# Mutating a nanobody against a Prevotella DUF1573 protein

The target was a DUF1573 domain-containing protein from unclassified Prevotella.

Target sequence: MKIHCGRIGIIVFFMCIVYSSCTKNKQKSLVLSKYECNFGKVRHGVLCADFVKLYNKGKKDIRVSRVGGDCGCTTVLIDRRIIVPGDSTVLHFSLDTKEKIGKIVNYIIIEANTDSVVHYVRLLATVE

Starting nanobody, numbered sequentially rather than by an antibody scheme: QVQLQESGGGLVQAGGSLRLSCAASGRTFSILAMGWFRQAPGKEREFVAAIVWNTGSTKYVDSVKGRFTISRDNSKNTVYLEMNSLKPEDTAVYYCGAHVAGAGDADDADAYDYWGQGTQVTVSS

Computed backbone of the complex, before any changes:
């Protein structure tokens, strides 16, 4: 949210500076290596597996309180829930296409002690 | 449904080596990861190592890093634990587990849905 250009008038400038200071310079502490995983066209019955890295770009430990999928077709495994500043962890996942046909959209859900508590990875596949 | 069968345990002197095997059968295409855990008498089952089935990514408990290696044979649905420089404190029943559903931590026994019957490893001094 670095949208201020500093060309705003004095009153707006004060409001932007105060609000920027009050809302903090928005730097995400938890950064994912990707926010979408598109498996493309797959045959039904294929297990689609991938991973995402979770980076701590902040100055405090990040604690991941929950990981999961939005359906029973998604399996998730996290290497480590505590991520010290400057480090990362890996979230492994799979999507079972056994009983699916057509375009699917599913989500991995990650909850952490970050300013934005909930983080998503969108999973896409077209099952044939 | 996944079935797991461990083998390769035994008695070995300190400093020696063993190779454990875990053969998976049944719905093996559903496995996201496999892990080795161990349990000494009177203790809870503790994490040793895990491998992610499709990527080969690995994780170890600190006490075995540099001594143990987990690996997978892609053609045999089999996971191995090479144990070198064995110590008496490595004595335990070693269990193989498979993570096929839900969400969990790689080092948490509760994440693993299927287990083998275990194989005894005894390290004498």
């Amino acid at each position: 949210m670095k949208i201020h250009c500093g060309r705003i008038g004095i009153i707006v400038f004060f409001m932007c500076i105060v609000y920027s200071s009050c809302t903090k310079n928005k730097q995400k502490s938890l950064v994912l290596s990707k926010y979408e995983c598109n498996f493309g066209k797959v045959r039904h019955g294929v297990l689609c597996a991938d991973f995402v890295k979770l980076y701590n770009k902040g100055k405090k430990d990040i604690r991941v309180s929950r990981v999961g999928g939005d359906c029973g077709c998604t399996t998730v495994l996290i290497d480590r829930r505590i991520i010290v500043p400057g480090d990362s962890t890996v979230l492994h996942f799979s999507l079972d296409t056994k009983e699916k046909i057509g375009k699917i959209v599913n989500y991995i859900i990650i909850e952490a002690n970050t300013d934005s508590v909930v983080h998503y990875v969108r999973l896409l596949a077209t099952v044939e | 449904q996944v079935q797991l069968q461990e083998s390769g345990g035994g008695l070995v002197q300190a400093g020696g080596s063993l190779r454990l095997s875990c053969a998976a059968s049944g719905r093996t295409f559903s496995i996201l990861a496999m892990g080795w855990f161990r349990q000494a008498p009177g203790k809870e089952r503790e994490f040793v190592a895990a491998i992610v089935w499709n990527t080969g990514s690995t994780k170890y408990v600190d006490s075995v890093k540099g001594r143990f290696t987990i690996s997978r044979d892609n053609s045999k649905n089999t996971v191995y634990l090479e144990m070198n420089s064995l110590k008496p404190e490595d004595t335990a029943v070693y269990y193989c587990g498979a993570h096929v559903a839900g969400a969990g931590d790689a080092d948490d026994a509760d994440a693993y849905d299927y287990w083998g019957q275990g194989t005894q490893v005894t390290v004498s001094s």

All structures and outcomes described here were computed, and remain predictions untested by experiment.

## Leu32→Val

The nanobody's Leu32, in CDR1, rested against the target's Thr75, Val76 and Phe93. It would seem that shortening it to valine left predicted affinity far lower.

The mutant could not be placed reliably on the target. Valine is also hydrophobic, so the likely problem was its shorter reach. The starting design remained the current lead.

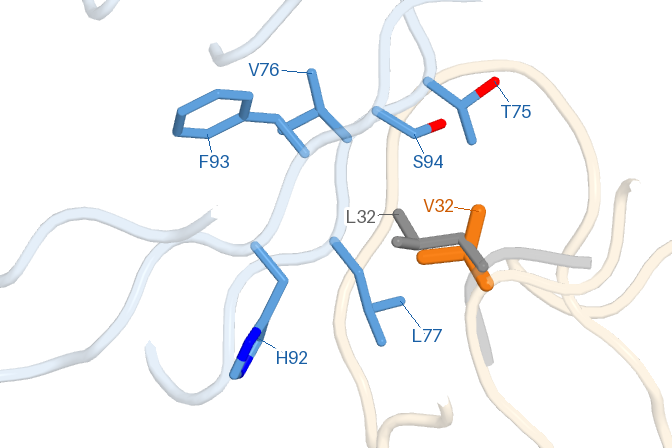
Leu32→Val, with the old side chain in gray, the new one in orange, and target residues including Thr75, Val76 and Phe93 in blue. These views use one predicted model apiece and draw its polar contacts as dashes; some don't hold up in repeat predictions, and the text doesn't count them.

## Ile31→Val and Asp105→Ser

Ile31 in CDR1 only grazed the target's Leu47, while Asp105 in CDR3 lay against the target's Ile78 and Arg81, forming a salt bridge with the arginine. In summary, the pair was a predicted setback.

Val31 made no lasting contact, and Ser105 kept only a hydrogen bond to the target's Arg81. Losing the charge pairing was a plausible cause, although neither mutation was tested alone. Both were dropped.

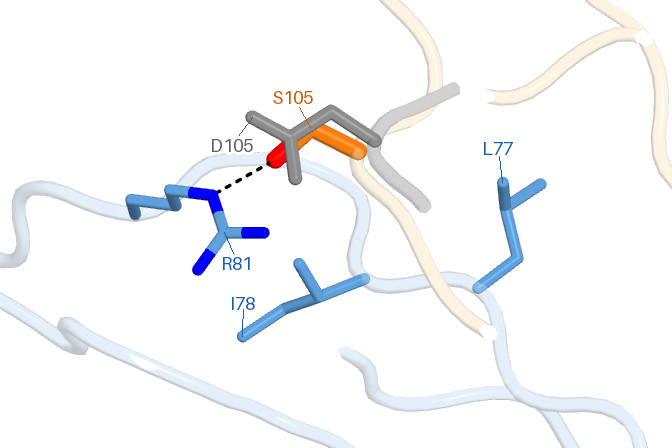
Asp105→Ser beside the target's Leu77, Ile78 and Arg81.

## Ala33→Thr and Gly104→Val

Ala33 in CDR1 brushed the target's Leu77. Gly104 in CDR3 hydrogen-bonded, backbone to backbone, with the target's Val76 and Ile78. Predicted affinity after these mutations was greatly reduced.

No dependable binding arrangement emerged, and the pair was discarded. Backbone pairing brings chains close together, so a branched side chain at position 104 may have been hard to accommodate, though Thr33 could also have contributed.

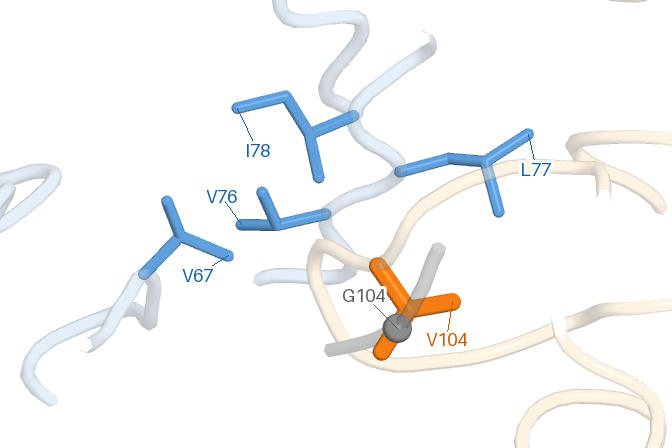
Gly104→Val, overlaid on the earlier design's pose, near the target's Val67, Val76, Leu77 and Ile78.

## Asp105→Ile

This mutant replaced the CDR3 aspartate that contacted the target's Ile78 and paired with its Arg81. Isoleucine appeared to leave modelled affinity much lower.

The modelled complex was too uncertain to inspect. Isoleucine offers neither a charge nor the side-chain hydrogen bond that serine had made, suggesting that this position needed a polar, preferably acidic, partner for the arginine. Asp105 stayed.

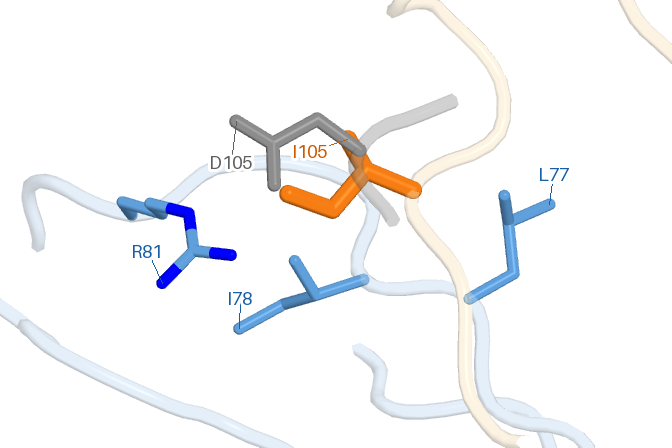
Asp105→Ile, superimposed on the earlier design's pose, with the target's Leu77, Ile78 and Arg81.

## Ala103→Gln

Ala103 sat between the glycines of CDR3 and leaned on the target's Val67. The prediction for glutamine here amounted to a large setback.

The nanobody found no well-defined position on the target. A long polar side chain probably suited this close hydrophobic contact less well than alanine's methyl group, and the mutation was rejected.

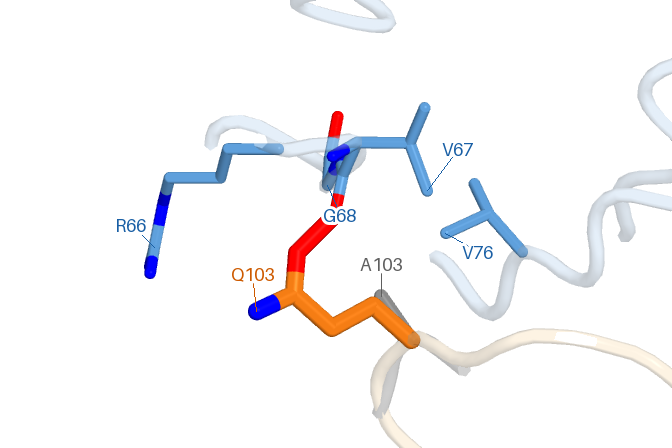
Ala103→Gln near the target's Arg66, Val67, Gly68 and Val76.

## Phe29→Thr

Despite its size, Phe29 in CDR1 made only glancing contact with the target's Leu47. Predicted affinity after the change to threonine was improved.

Thr29 touched the same leucine just as lightly, so the contacts did not explain the gain. Perhaps a smaller, more polar residue suited the loop's conformation. This mutant became the current lead.

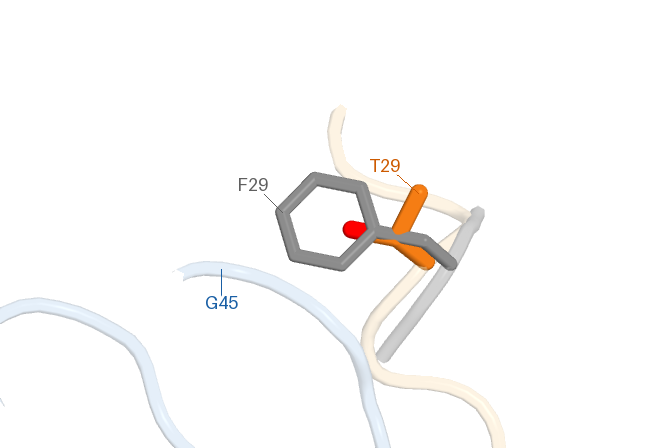
Phe29→Thr with the target's Gly45.

## Ala101→Pro

Ala101 in CDR3 had only marginal contact with the target's Thr75. It would seem that proline left computed affinity far below that of the current lead.

No trustworthy complex was obtained, and alanine was retained. Proline restricts backbone geometry and may have displaced the neighbouring Val100 and Gly102, whose backbones hydrogen-bonded to the target's Thr75 and Val76, respectively.

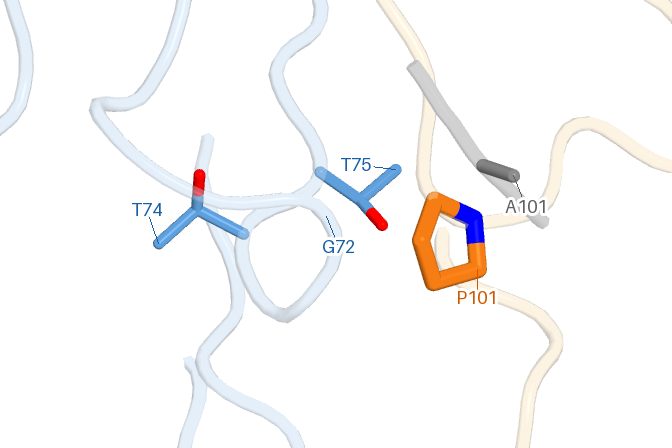
Ala101→Pro, laid over the earlier design's pose, beside the target's Gly72, Thr74 and Thr75.

## Gly104→Ile

Here the nanobody's Gly104, backbone partner of the target's Val76 and Ile78, was mutated alone. In short, isoleucine was a major predicted setback.

The mutant had no convincing placement and was dropped. This time no second mutation clouded the result, strengthening the inference that the position needed glycine's small size or its unusual freedom of backbone angles.

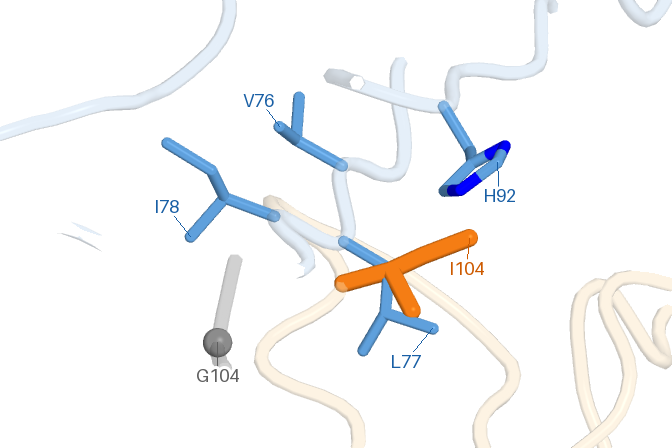
Gly104→Ile, overlaid on the earlier design's pose, with the target's Val76, Leu77, Ile78 and His92.

## Ser30→Lys and Asn54→His

Ser30 in CDR1 skimmed the target's Leu47, and Asn54 in CDR2 rested on the target's Ala49. Modelled affinity after the two mutations was improved.

Lys30 formed a new salt bridge with the target's Asp96, while His54 kept the contact with Ala49. Lysine's long, positively charged side chain offered the more obvious explanation, but its contribution could not be separated from histidine's. Both joined Thr29 in the current lead.

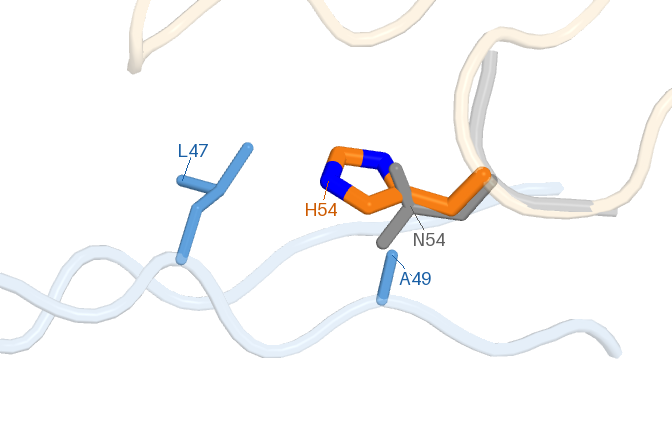
Asn54→His beside the target's Leu47 and Ala49.

## Gly102→Ser

Gly102 in CDR3 was hydrogen-bonded through its main chain to that of the target's Val76. Serine seemed to leave predicted affinity much lower.

The backbone bond survived, and the nanobody's Leu32 even gained contact with the target's His92, so the contacts did not account for the loss. Serine may have strained a loop shape that glycine adopted easily. Gly102 was kept.

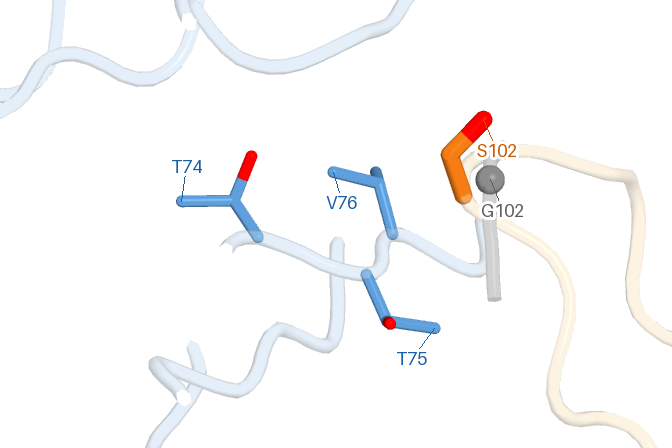
Gly102→Ser alongside the target's Thr74, Thr75 and Val76.

## Gly104→Thr

This mutation put a polar side chain on the CDR3 glycine that paired with the target's Val76 and Ile78. The computed verdict on threonine was a severe setback.

The binding geometry was unresolved, and the current lead stood. Threonine, like valine and isoleucine, branches next to the backbone, so shape probably mattered more than polarity. These mutants left open whether a small unbranched residue would fit.

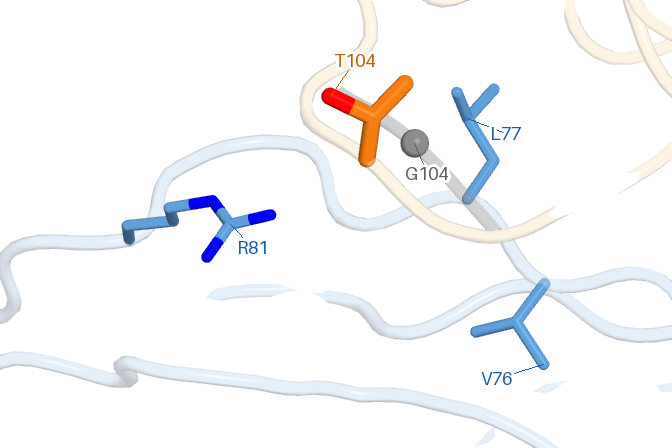
Gly104→Thr near the target's Val76, Leu77 and Arg81.

## Ser57→Trp

Ser57 in CDR2 scarcely reached the target's His92. Expected affinity after the switch to tryptophan was improved.

Trp57 spread across the target's Asp79, Val90 and His92, and the nanobody's nearby Lys59 gained a salt bridge with that aspartate. The broad indole ring probably covered surface that serine had left unused, and may also have helped position the lysine. Trp57 was carried into the current lead.

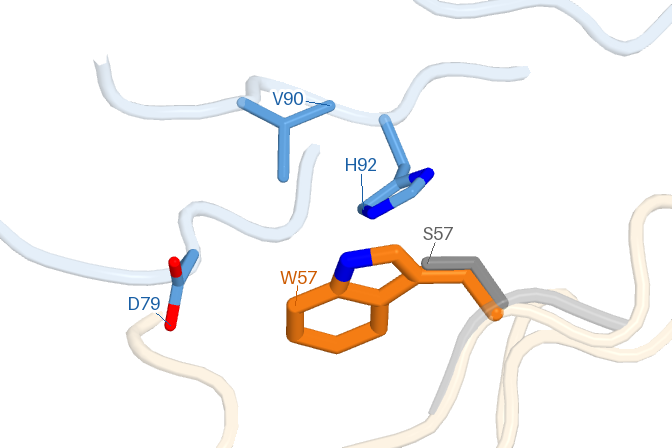
Ser57→Trp with the target's Asp79, Val90 and His92.

## Ala101→Val

The nanobody's Ala101 still touched the target's Thr75 only lightly. It would seem that valine left predicted affinity about where it was.

Val101 made the same faint contact and was not adopted. Its tolerance suggested that proline's effect at this position had come from the backbone constraint rather than from added bulk.

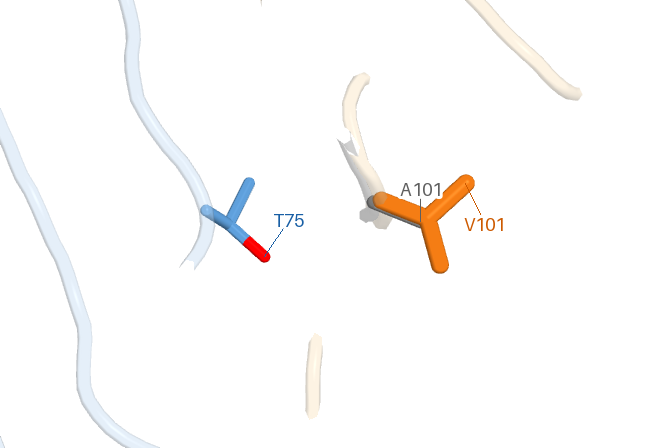
Ala101→Val beside the target's Thr75.

## Leu32→Arg and Val52→Thr

Leu32 in CDR1 nestled against the target's Thr75, Val76 and Phe93, while Val52 in CDR2 met the target's His92. Taken together, the mutations were a large predicted setback.

Thr52 preserved the histidine contact. Arg32 lay against the target's Leu47 and Thr75, hydrogen-bonded to its Ser94 and formed a salt bridge with its Asp96, but gave up Val76 and Phe93. Elsewhere in the nanobody, Lys30 lost its own bridge to the target's Asp96, Val100 its backbone bond to Thr75, and Asp105 its contact with Ile78.

The new polar contacts apparently did not repay those they displaced, although Thr52 may have shared the blame. Neither mutation was kept.

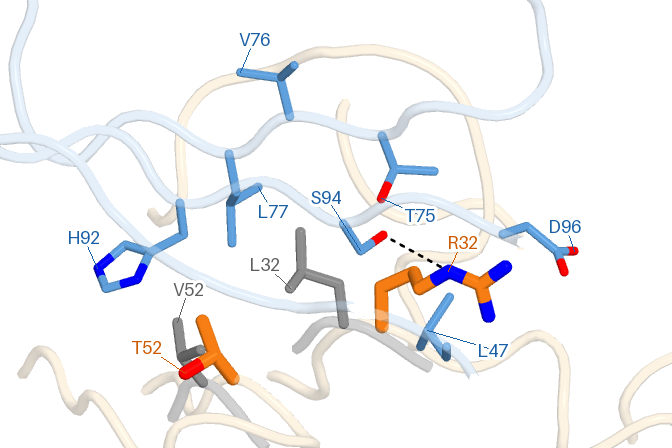
Leu32→Arg and Val52→Thr among target residues including Leu47, Thr75, His92, Ser94 and Asp96.

## Leu32→Val in the current lead

Valine was tried again, now in a nanobody carrying Thr29, Lys30, His54 and Trp57, whose Leu32 still contacted the target's Thr75, Val76 and Phe93. Predicted affinity after the mutation was reduced.

This time the complex was interpretable: of those target residues, Val32 reached only Thr75, supporting the idea that valine was too short. The intervening mutations may have cushioned the loss, which was milder than before. Leucine stayed.

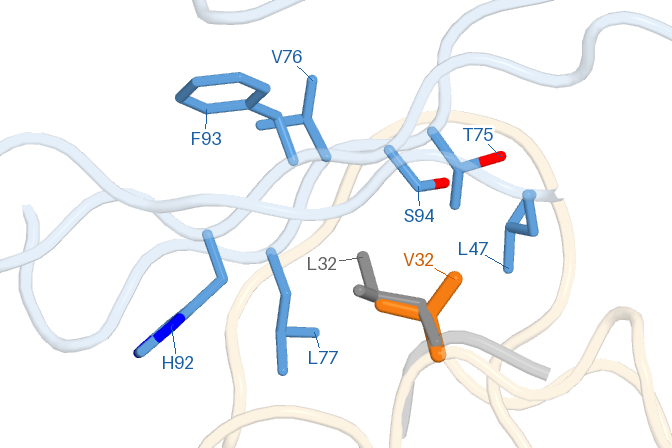
Leu32→Val amid target residues including Leu47, Thr75, Val76 and Phe93.

## Leu32→Glu

This mutant placed an acidic side chain where the nanobody's leucine met the target's Thr75, Val76 and Phe93. Glutamate appeared to leave modelled affinity far lower.

No reliable bound structure resulted, and the mutation was discarded. Burying a carboxylate against largely nonpolar surface was probably costly, and the target's Asp96 may have added repulsion.

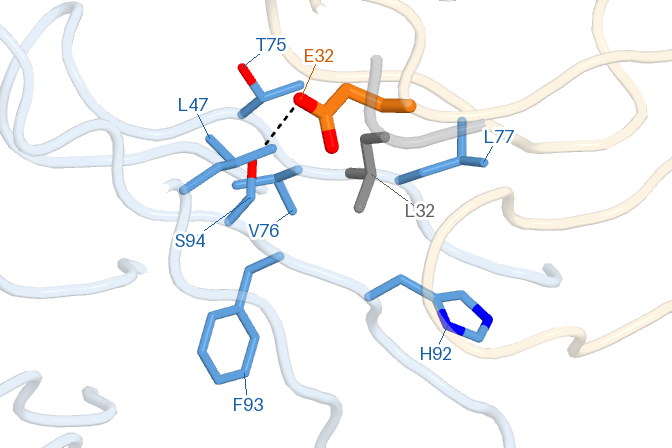
Leu32→Glu with target residues including Thr75, Val76, Phe93 and Ser94.

## The final design and what this target wanted

The best design combined Phe29→Thr, Ser30→Lys, Asn54→His and Ser57→Trp. It was predicted to bind far better than the starting nanobody, and its interface was modelled with confidence.

Final sequence: QVQLQESGGGLVQAGGSLRLSCAASGRTTKILAMGWFRQAPGKEREFVAAIVWHTGWTKYVDSVKGRFTISRDNSKNTVYLEMNSLKPEDTAVYYCGAHVAGAGDADDADAYDYWGQGTQVTVSS

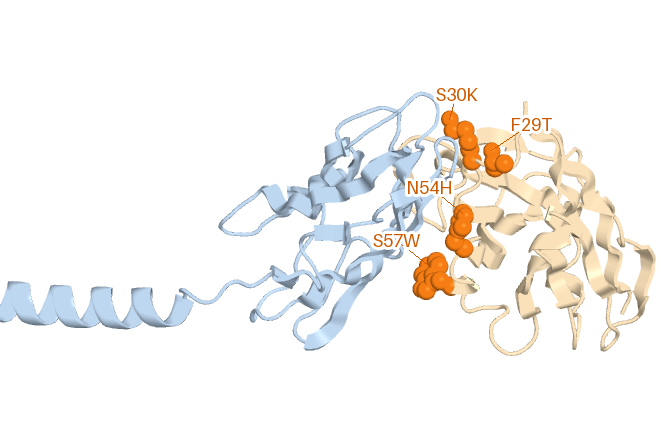
The whole final complex, with the target in pale blue, the nanobody in pale orange, and side chains that differ from the start as orange spheres.

The predictions favored a CDR3 whose backbone paired with the target strand from Thr75 to Ile78, through the nanobody's Val100, Gly102, Gly104 and Ala106, with His99 alongside. This stretch did best with glycines at 102 and 104, a small alanine at 103, and an acidic residue at 105 facing the target's Arg81. In CDR1, position 32 preferred leucine, hydrophobic and long enough to reach the target's Val76 and Phe93.

The predicted gains came around this core. They favored a large aromatic at nanobody position 57, over the target's Val90 and His92, with Lys59 pairing with the target's Asp79 and Val52 also resting on its His92. Lys30, opposite the target's Asp96, was favored jointly with His54, and Thr29 helped for reasons that remained unclear.

The predictions argued against shortening or charging the nanobody's Leu32, enlarging its residues 102 to 104, placing proline at 101, or removing the negative charge at 105.